Nanobody recognition of a Chironomini globin

The target, a globin domain-containing protein from Chironomini midges, poses a problem of mixed chemistry. Its largely helical site sets aromatic and aliphatic side chains among amides and carboxylates, so a binder must cover nonpolar surface while providing for the polar groups that lose water nearby.

Target sequence: MVKTPPFKELTEEQAKLVQTDWDYIKTQANEILYNFFEKFPGNQKQFKAFIGKDLDDIKDTPEFADHAEKIATLFGQVIENLAKDSTKIKELINDMGLRHKDRGISKFAFLEFREAFMDFLRFNVGGSLDGMQAWTDALDSIYHVIFNNLDGTPVH

Starting nanobody sequence: EVQLVESGGGLVQPGGSLRLSCAASGFTFDRSYDAWFRQAPGKEREGVSGIPLRGGYTYYADSVKGRFTISSDNAKNTVYLQMNSLRPEDTAVYYCARVNRLSVRPDREKYYDYWGKGTLVTVSS

Predicted structure:
Amino acid sequence: MVKTPPFKELTEEQAKLVQTDWDYIKTQANEILYNFFEKFPGNQKQFKAFIGKDLDDIKDTPEFADHAEKIATLFGQVIENLAKDSTKIKELINDMGLRHKDRGISKFAFLEFREAFMDFLRFNVGGSLDGMQAWTDALDSIYHVIFNNLDGTPVH
Amino acid sequence: EVQLVESGGGLVQPGGSLRLSCAASGFTFDRSYDAWFRQAPGKEREGVSGIPLRGGYTYYADSVKGRFTISSDNAKNTVYLQMNSLRPEDTAVYYCARVNRLSVRPDREKYYDYWGKGTLVTVSS
């Protein structure tokens, strides 16, 4: 059984570290999604528009950009509220989590996304101890909410 | 208008050293990654080393680890490749490359949008 730490609010300093890194990478949503599918190709099958297609053929399509932008929009909204409004963060993630539960998306797919995203961060913004810990803490809390939604117990 | 110009190539004896420079000019955007590639006669172009603008992963091909050092002077918009303990196998045209996209595969030439014309390095007795 996959477990996550309980939801925990970031400090203002941690939130600032995450926000600074996000400001650098937020315009690269297509590359975040590309890296995810390249690292874990099995996840491409979960998207009707991408089933059976070569990743390099789909990466420049409007459908790919639209999905990447949805990921970036949600992340941006969550990150904006770190150390500010945990209720808003929970609301945003509960809404997303319910939609993915209805589609039957597994916890393992979310864990693979998290691994790919952390690799993307390390390769592109670096691995300062405090910065990576801040991201780990943020993702732990986000994933706690996601996994509770997948288990049918939304967080309030 | 964007231009990458390599310099510092030449003829050197085995065991010698060279320092390559890549001067960038004419760009109006930030880059994400700079890299050196090389192409020996009759071979495919291969990644040698790469360096990110901020933080992140510095890449070295296994064949050059411990002998080559990539560095940057971002104020001068210049990237360097210090090549020590040179071997005849290092003979190649060395190319500087730049990209503004983020990637976890900095060794793959398809991810680079801007290229210099190359500088020849010959390691020979």

Residues are numbered sequentially along each chain, without an antibody numbering scheme. Structures and outcomes alike are computed, not measured, each effect reflecting how a predicted interface is rated.

At the start, the binder's CDR3 loop lays Leu102 and Val104 against the target's nonpolar residues, while Arg101, Arg108 and Lys110 pair with its Glu31, Glu38 and Asp56, respectively. From CDR2, Arg54 and Tyr57 meet the target's Tyr24 and Phe123. Each variant is compared with the baseline, the best design so far.

1. P52N is disfavored by the calculation. The binder's Pro52, in CDR2, has no steady contact with the target, yet with asparagine the complex cannot be placed reliably. Lost contacts do not explain this, though the proline ring may help shape the loop.

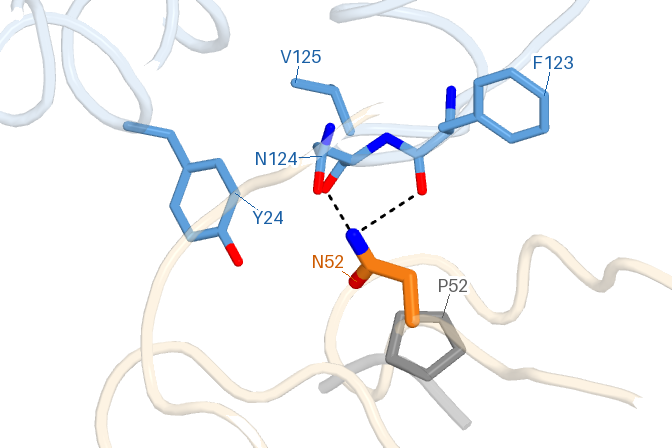
P52N near target Tyr24, Phe123, Asn124 and Val125, with the old side chain in gray, the new one in orange and target residues in blue. Throughout, dashed lines are the polar contacts of just the one model drawn; the description keeps to bonds found in a majority of the models.

2. V104I+R105I+Y111K is strongly disfavored and yields no dependable binding geometry. In the baseline CDR3, Val104 rests against the target's Asn35, Phe120 and Phe123, Arg105 grazes Glu38, and Tyr111 contacts Tyr34 and hydrogen-bonds to Glu38. Added bulk, moved charge and a lost ring cannot be weighed separately.

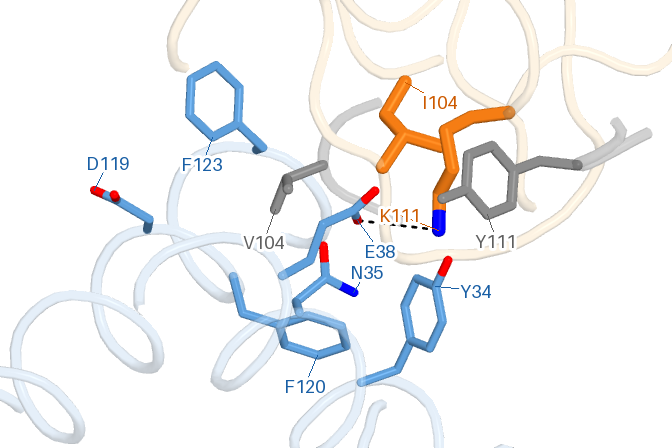
V104I and Y111K with target Tyr34, Asn35, Glu38, Phe120 and Phe123.

3. The calculation strongly disfavors R54L+G55S+G56W, and the placement becomes uncertain. These CDR2 substitutions replace the arginine lying against target Tyr24 and the glycines that skim the stretch from Arg122 to Gly126. Crowding by tryptophan is plausible but not isolated.

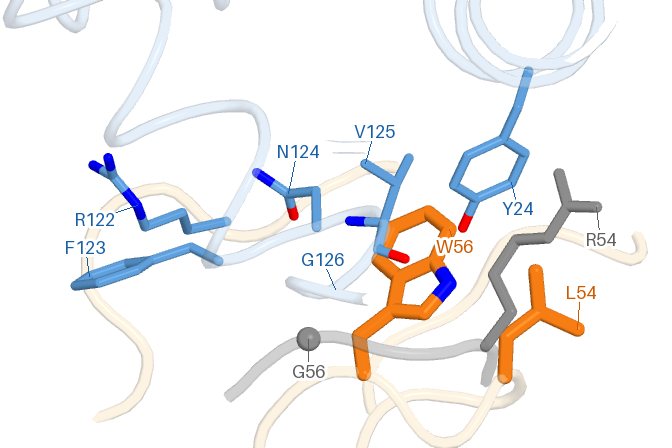
G56W and R54L, overlaid on the earlier design's pose, with target Tyr24 and Arg122 to Gly126.

4. L102Q is strongly disfavored, leaving no credible model of the complex. The binder's Leu102 nestles among the target's Tyr24, Ile25, Gln28, Phe120 and Asn124, with a backbone hydrogen bond to Gln28. Glutamine is similar in size, so the likely cost is burying a polar amide in a mostly nonpolar hollow.

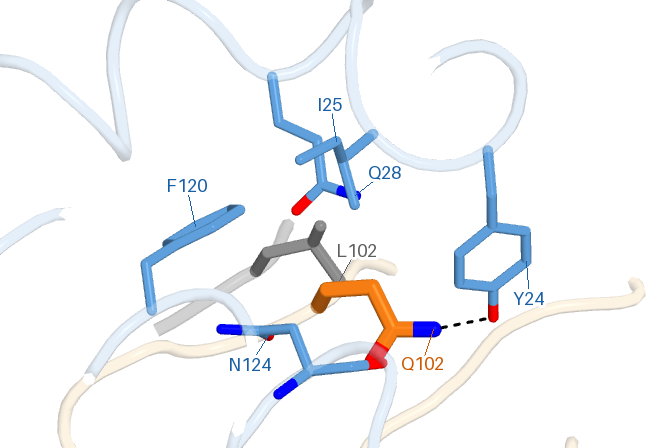
L102Q among target Tyr24, Ile25, Gln28, Phe120 and Asn124.

5. S32Y+N100E+V104P is also strongly disfavored, with no settled pose. Ser32 in CDR1 has no regular target partner, whereas Asn100 makes a backbone hydrogen bond with target Gln28 and Val104 covers the phenylalanines. Proline could distort CDR3, but the other substitutions may contribute.

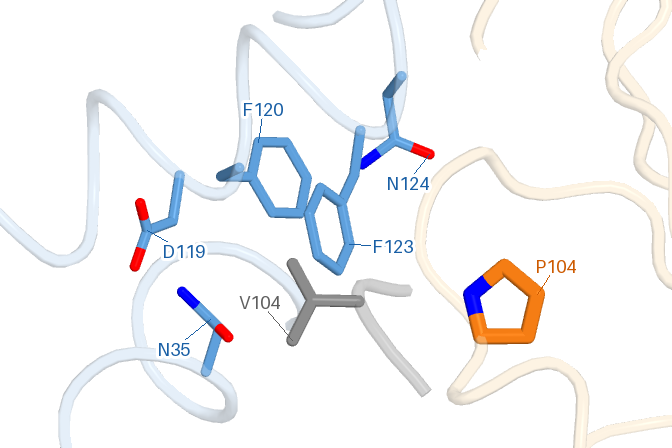
V104P, overlaid on the earlier design's pose, with target Asn35, Phe120 and Phe123.

6. P52N+S103T+V104T is strongly favored and becomes the baseline. Thr104 keeps valine's contacts, reaches target Asp119 and adds a hydrogen bond to Asn35, as suits a side chain of valine's shape bearing a hydroxyl. Thr103 retains the backbone hydrogen bond to Asn124, and Asn52 brushes Phe123 and Asn124. The binder's Tyr33 now hydrogen-bonds to the Phe123 backbone, and Pro106 leans on that residue. The credit belongs to the set, although P52N alone was disfavored.

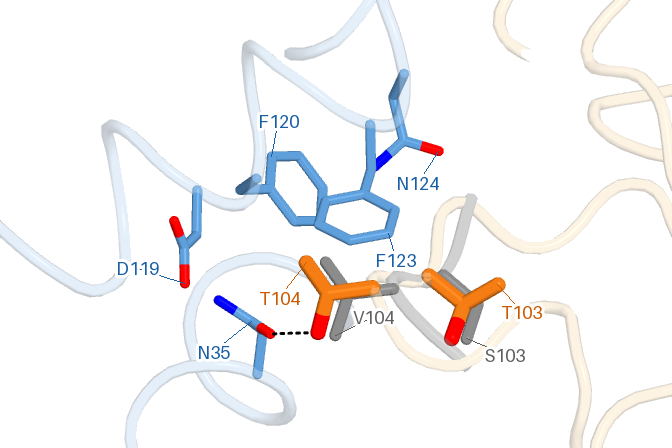
V104T and S103T with target Asn35, Asp119, Phe120, Phe123 and Asn124.

7. Y111L leaves the calculation essentially unmoved, and the baseline stands. Leucine gives up the tyrosine's contact with target Tyr34 and its hydrogen bond to Glu38, while the binder's Tyr33 gains a bond to Asn124. The lost interactions appear dispensable or readily offset.

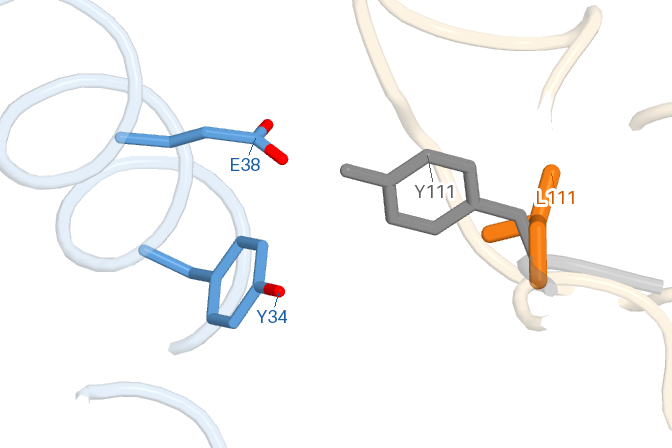
Y111L beside target Tyr34 and Glu38.

8. R54F+Y57I+R101N is strongly disfavored, and the binder finds no reliable position. The substitutions alter the side chains covering target Tyr24 and Phe123 and remove the salt bridge to Glu31. Removing Arg101's like-charge approach to target Lys59 evidently does not make up for the combined changes.

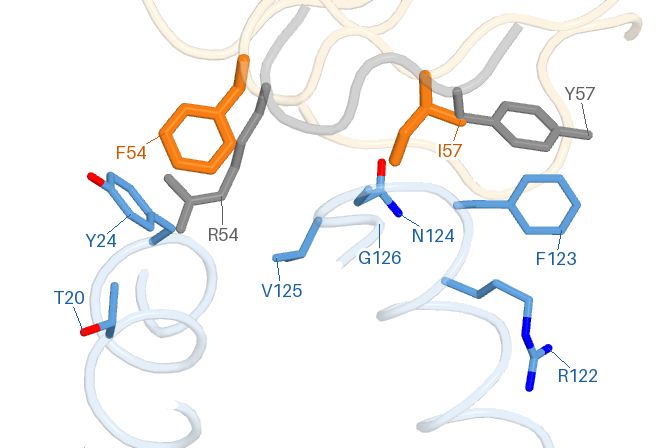
Y57I and R54F with target Tyr24, Phe123 and their neighbors.

9. The calculation strongly disfavors Y57F+R101T+T104M, again without a trustworthy pose. Phenylalanine preserves the ring that faced target Phe123, but Thr101 cannot form a salt bridge with Glu31, and Met104 lacks a hydroxyl for Asn35. Like the preceding variant, this one loses Arg101, which is suggestive without being decisive.

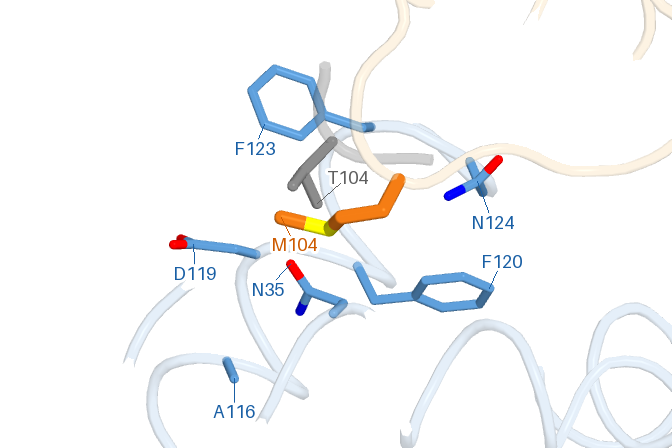
T104M with target Asn35, Asp119, Phe120 and Phe123.

10. Y33G+G55S+T104I is strongly disfavored. Gly33 loses the hydrogen bond to the target's Phe123 backbone, while Ser55 makes one and contacts Asn124 and Val125. Ile104 extends to Lys39 but bonds to Asn35 only through backbone. Elsewhere, the binder's Arg108 gains a salt bridge with Glu38, while Asn100 releases Gln28 and Arg101 releases Glu31. The new contacts apparently fail to repay the losses.

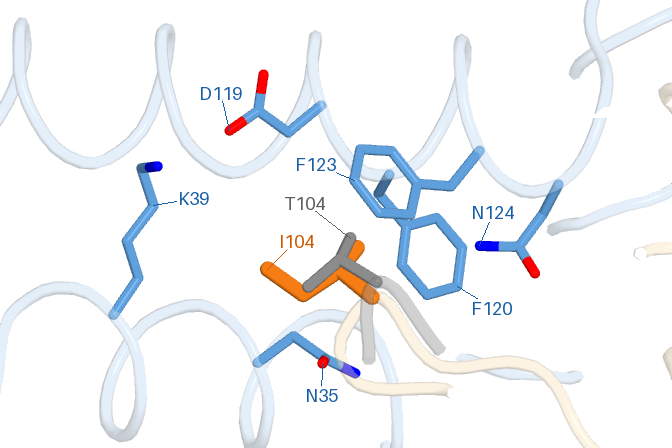
T104I with target Asn35, Lys39, Asp119, Phe120 and Phe123.

11. Y33F+N52P+N100E is strongly disfavored too. Phe33 touches target Phe123 but has no hydroxyl for its backbone, Pro52 only grazes it, and Glu100 loses the link to Gln28. Thr104 also leaves Asp119. The binder gains salt bridges from Arg105 and Arg108 to Glu38 and a main-chain bond from Tyr57 to Phe123, so added polar contacts need not improve a prediction.

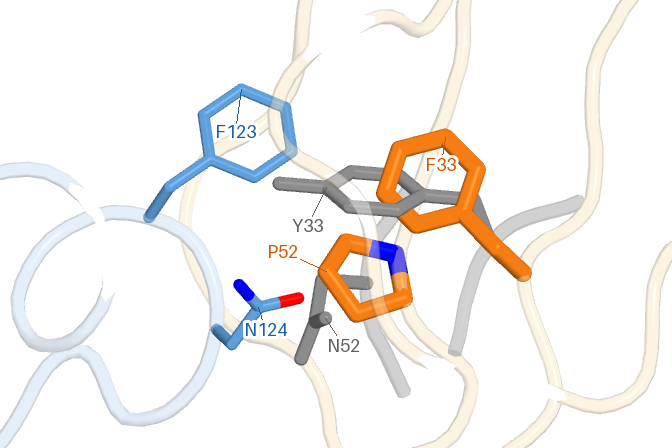
Y33F and N52P beside target Phe123 and Asn124.

12. Y111D is strongly disfavored by the calculation. Aspartate loses the contacts with target Tyr34 and Glu38, and the binder shifts. Its Arg31 and Asn52 find new backbone partners, while Tyr33 loses its bond to Phe123, Asn100 its bond to Gln28, and Thr104 its contact with Asp119. Since leucine shed the same local contacts harmlessly, repulsion from Glu38 is the likelier cause.

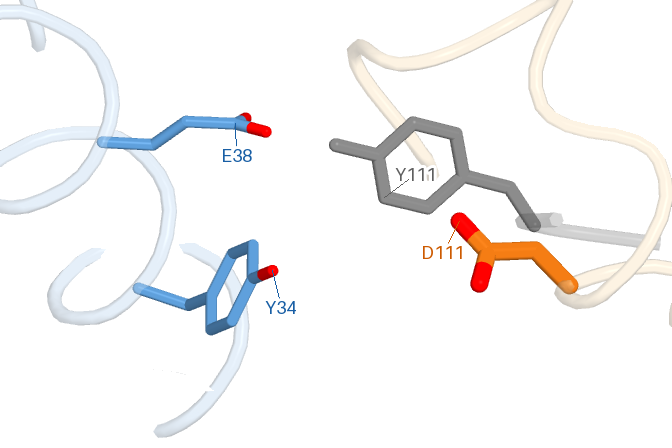
Y111D beside target Tyr34 and Glu38.

13. L102W is strongly disfavored. Tryptophan keeps leucine's neighbors and reaches target Glu31, but the backbone hydrogen bond moves from Gln28 to Asn35. Despite new bonds from the binder's Arg54 and Thr104, Asn100 loses Gln28, Arg101 draws back from Glu31, and Tyr111 from Tyr34. Together with the glutamine result, this suggests a hollow selective for both size and nonpolar character.

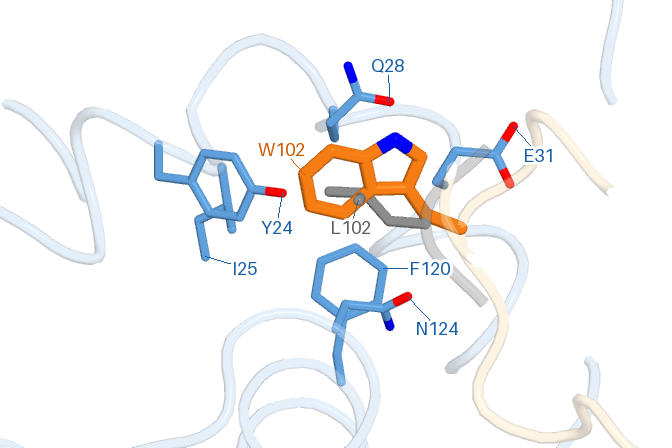
L102W among target Tyr24, Ile25, Gln28, Glu31, Phe120 and Asn124.

14. The calculation favors G55S, which is carried into the baseline. Where glycine only skimmed target Val125 and Gly126, serine hydrogen-bonds to the Phe123 backbone and rests against Asn124 and Val125. The binder's Tyr33 gains a bond to Asn124, and Leu102 and Thr104 gain backbone bonds with Asn35. A small hydroxyl-bearing side chain seems to fill a gap here, so variant 10 probably suffered from its other substitutions.

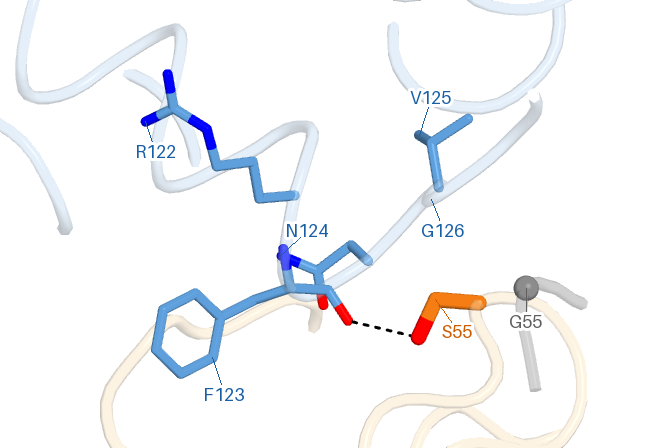
G55S beside target Phe123, Asn124 and Val125.

15. P106F is strongly disfavored. Either residue contacts target Phe123, but with phenylalanine the binder's Thr104 loses Phe120 and Lys110 loses its hydrogen bond to Tyr34, while Arg105 settles against Glu38. Proline's compact, rigid ring may hold CDR3 in register better than a large aromatic can.

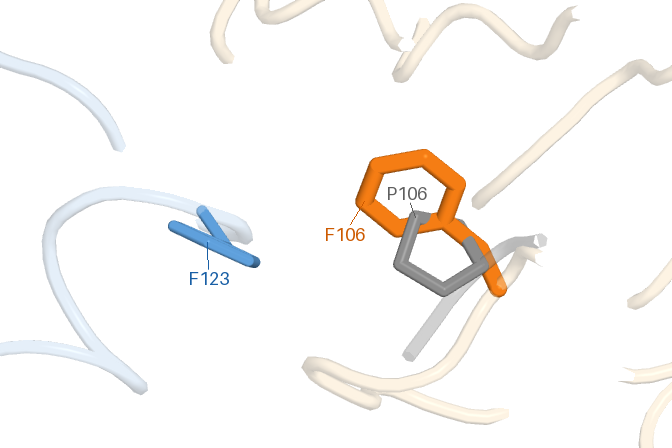
P106F beside target Phe123.

16. R54K+T104Q+P106V is strongly disfavored, although each new side chain finds partners. Lys54 keeps target Tyr24 and adds Val125, and Val106 still meets Phe123. Gln104 hydrogen-bonds to Asn35 but loses the backbone bond there and the contact with Asp119. The binder's Arg31 engages Tyr24, while Tyr33 loses its bonds to Phe123 and Asn124, and Asn100 its bond to Gln28. The hydrogen-bond network appears disturbed, with no single cause isolated.

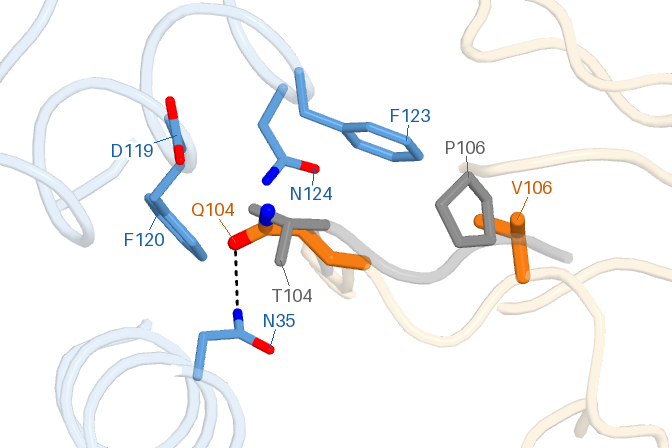
T104Q and P106V with target Asn35, Asp119, Phe120 and Phe123.

17. N100G is disfavored by the calculation. The backbone hydrogen bond with target Gln28 disappears, as do the bonds from the binder's Tyr33 to Asn124 and Leu102 to Asn35. Glycine's flexibility may loosen a loop conformation that asparagine supports.

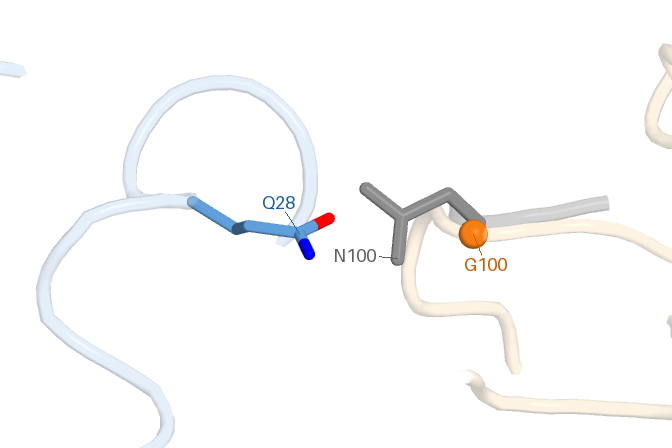
N100G beside target Gln28.

The best design overall is variant 14, carrying P52N+G55S+S103T+V104T. The calculation favors it strongly over the starting nanobody and models its interface with confidence.

Final sequence: EVQLVESGGGLVQPGGSLRLSCAASGFTFDRSYDAWFRQAPGKEREGVSGINLRSGYTYYADSVKGRFTISSDNAKNTVYLQMNSLRPEDTAVYYCARVNRLTTRPDREKYYDYWGKGTLVTVSS

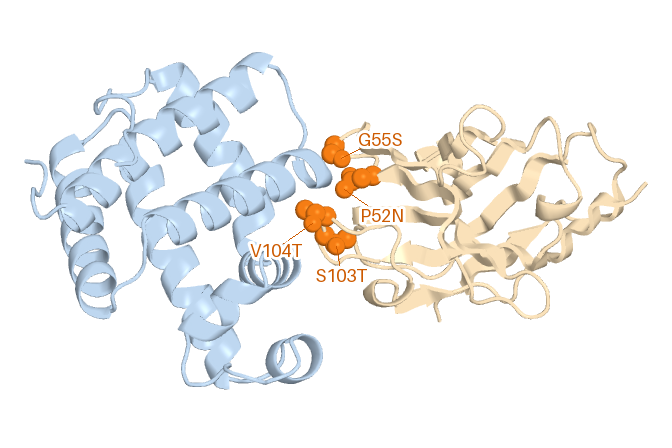
The final complex, with the target pale blue, the binder pale orange and side chains that differ from the start as orange spheres.

For this target, the predictions favor a medium-sized nonpolar side chain, leucine, at binder position 102, in the hollow lined by the target's Tyr24, Ile25 and Phe120. Around the target's Phe123, Asn124 and Asn35 they favor hydrogen-bonding partners: serine at 55 and, on evidence from combined substitutions only, tyrosine at 33 and threonines at 103 and 104 alongside Asn52. Asn100 and Pro106 are best kept, probably for the shape they give CDR3. The binder's Arg54 and Tyr57 cover target aromatics, and Arg101 and Lys110 meet target carboxylates, though none is tested alone. Position 111 tolerates leucine. The changes to avoid are a polar amide or a bulky ring at 102, a large aromatic at 106, glycine at 100, and negative charge at 111 near the target's Glu38.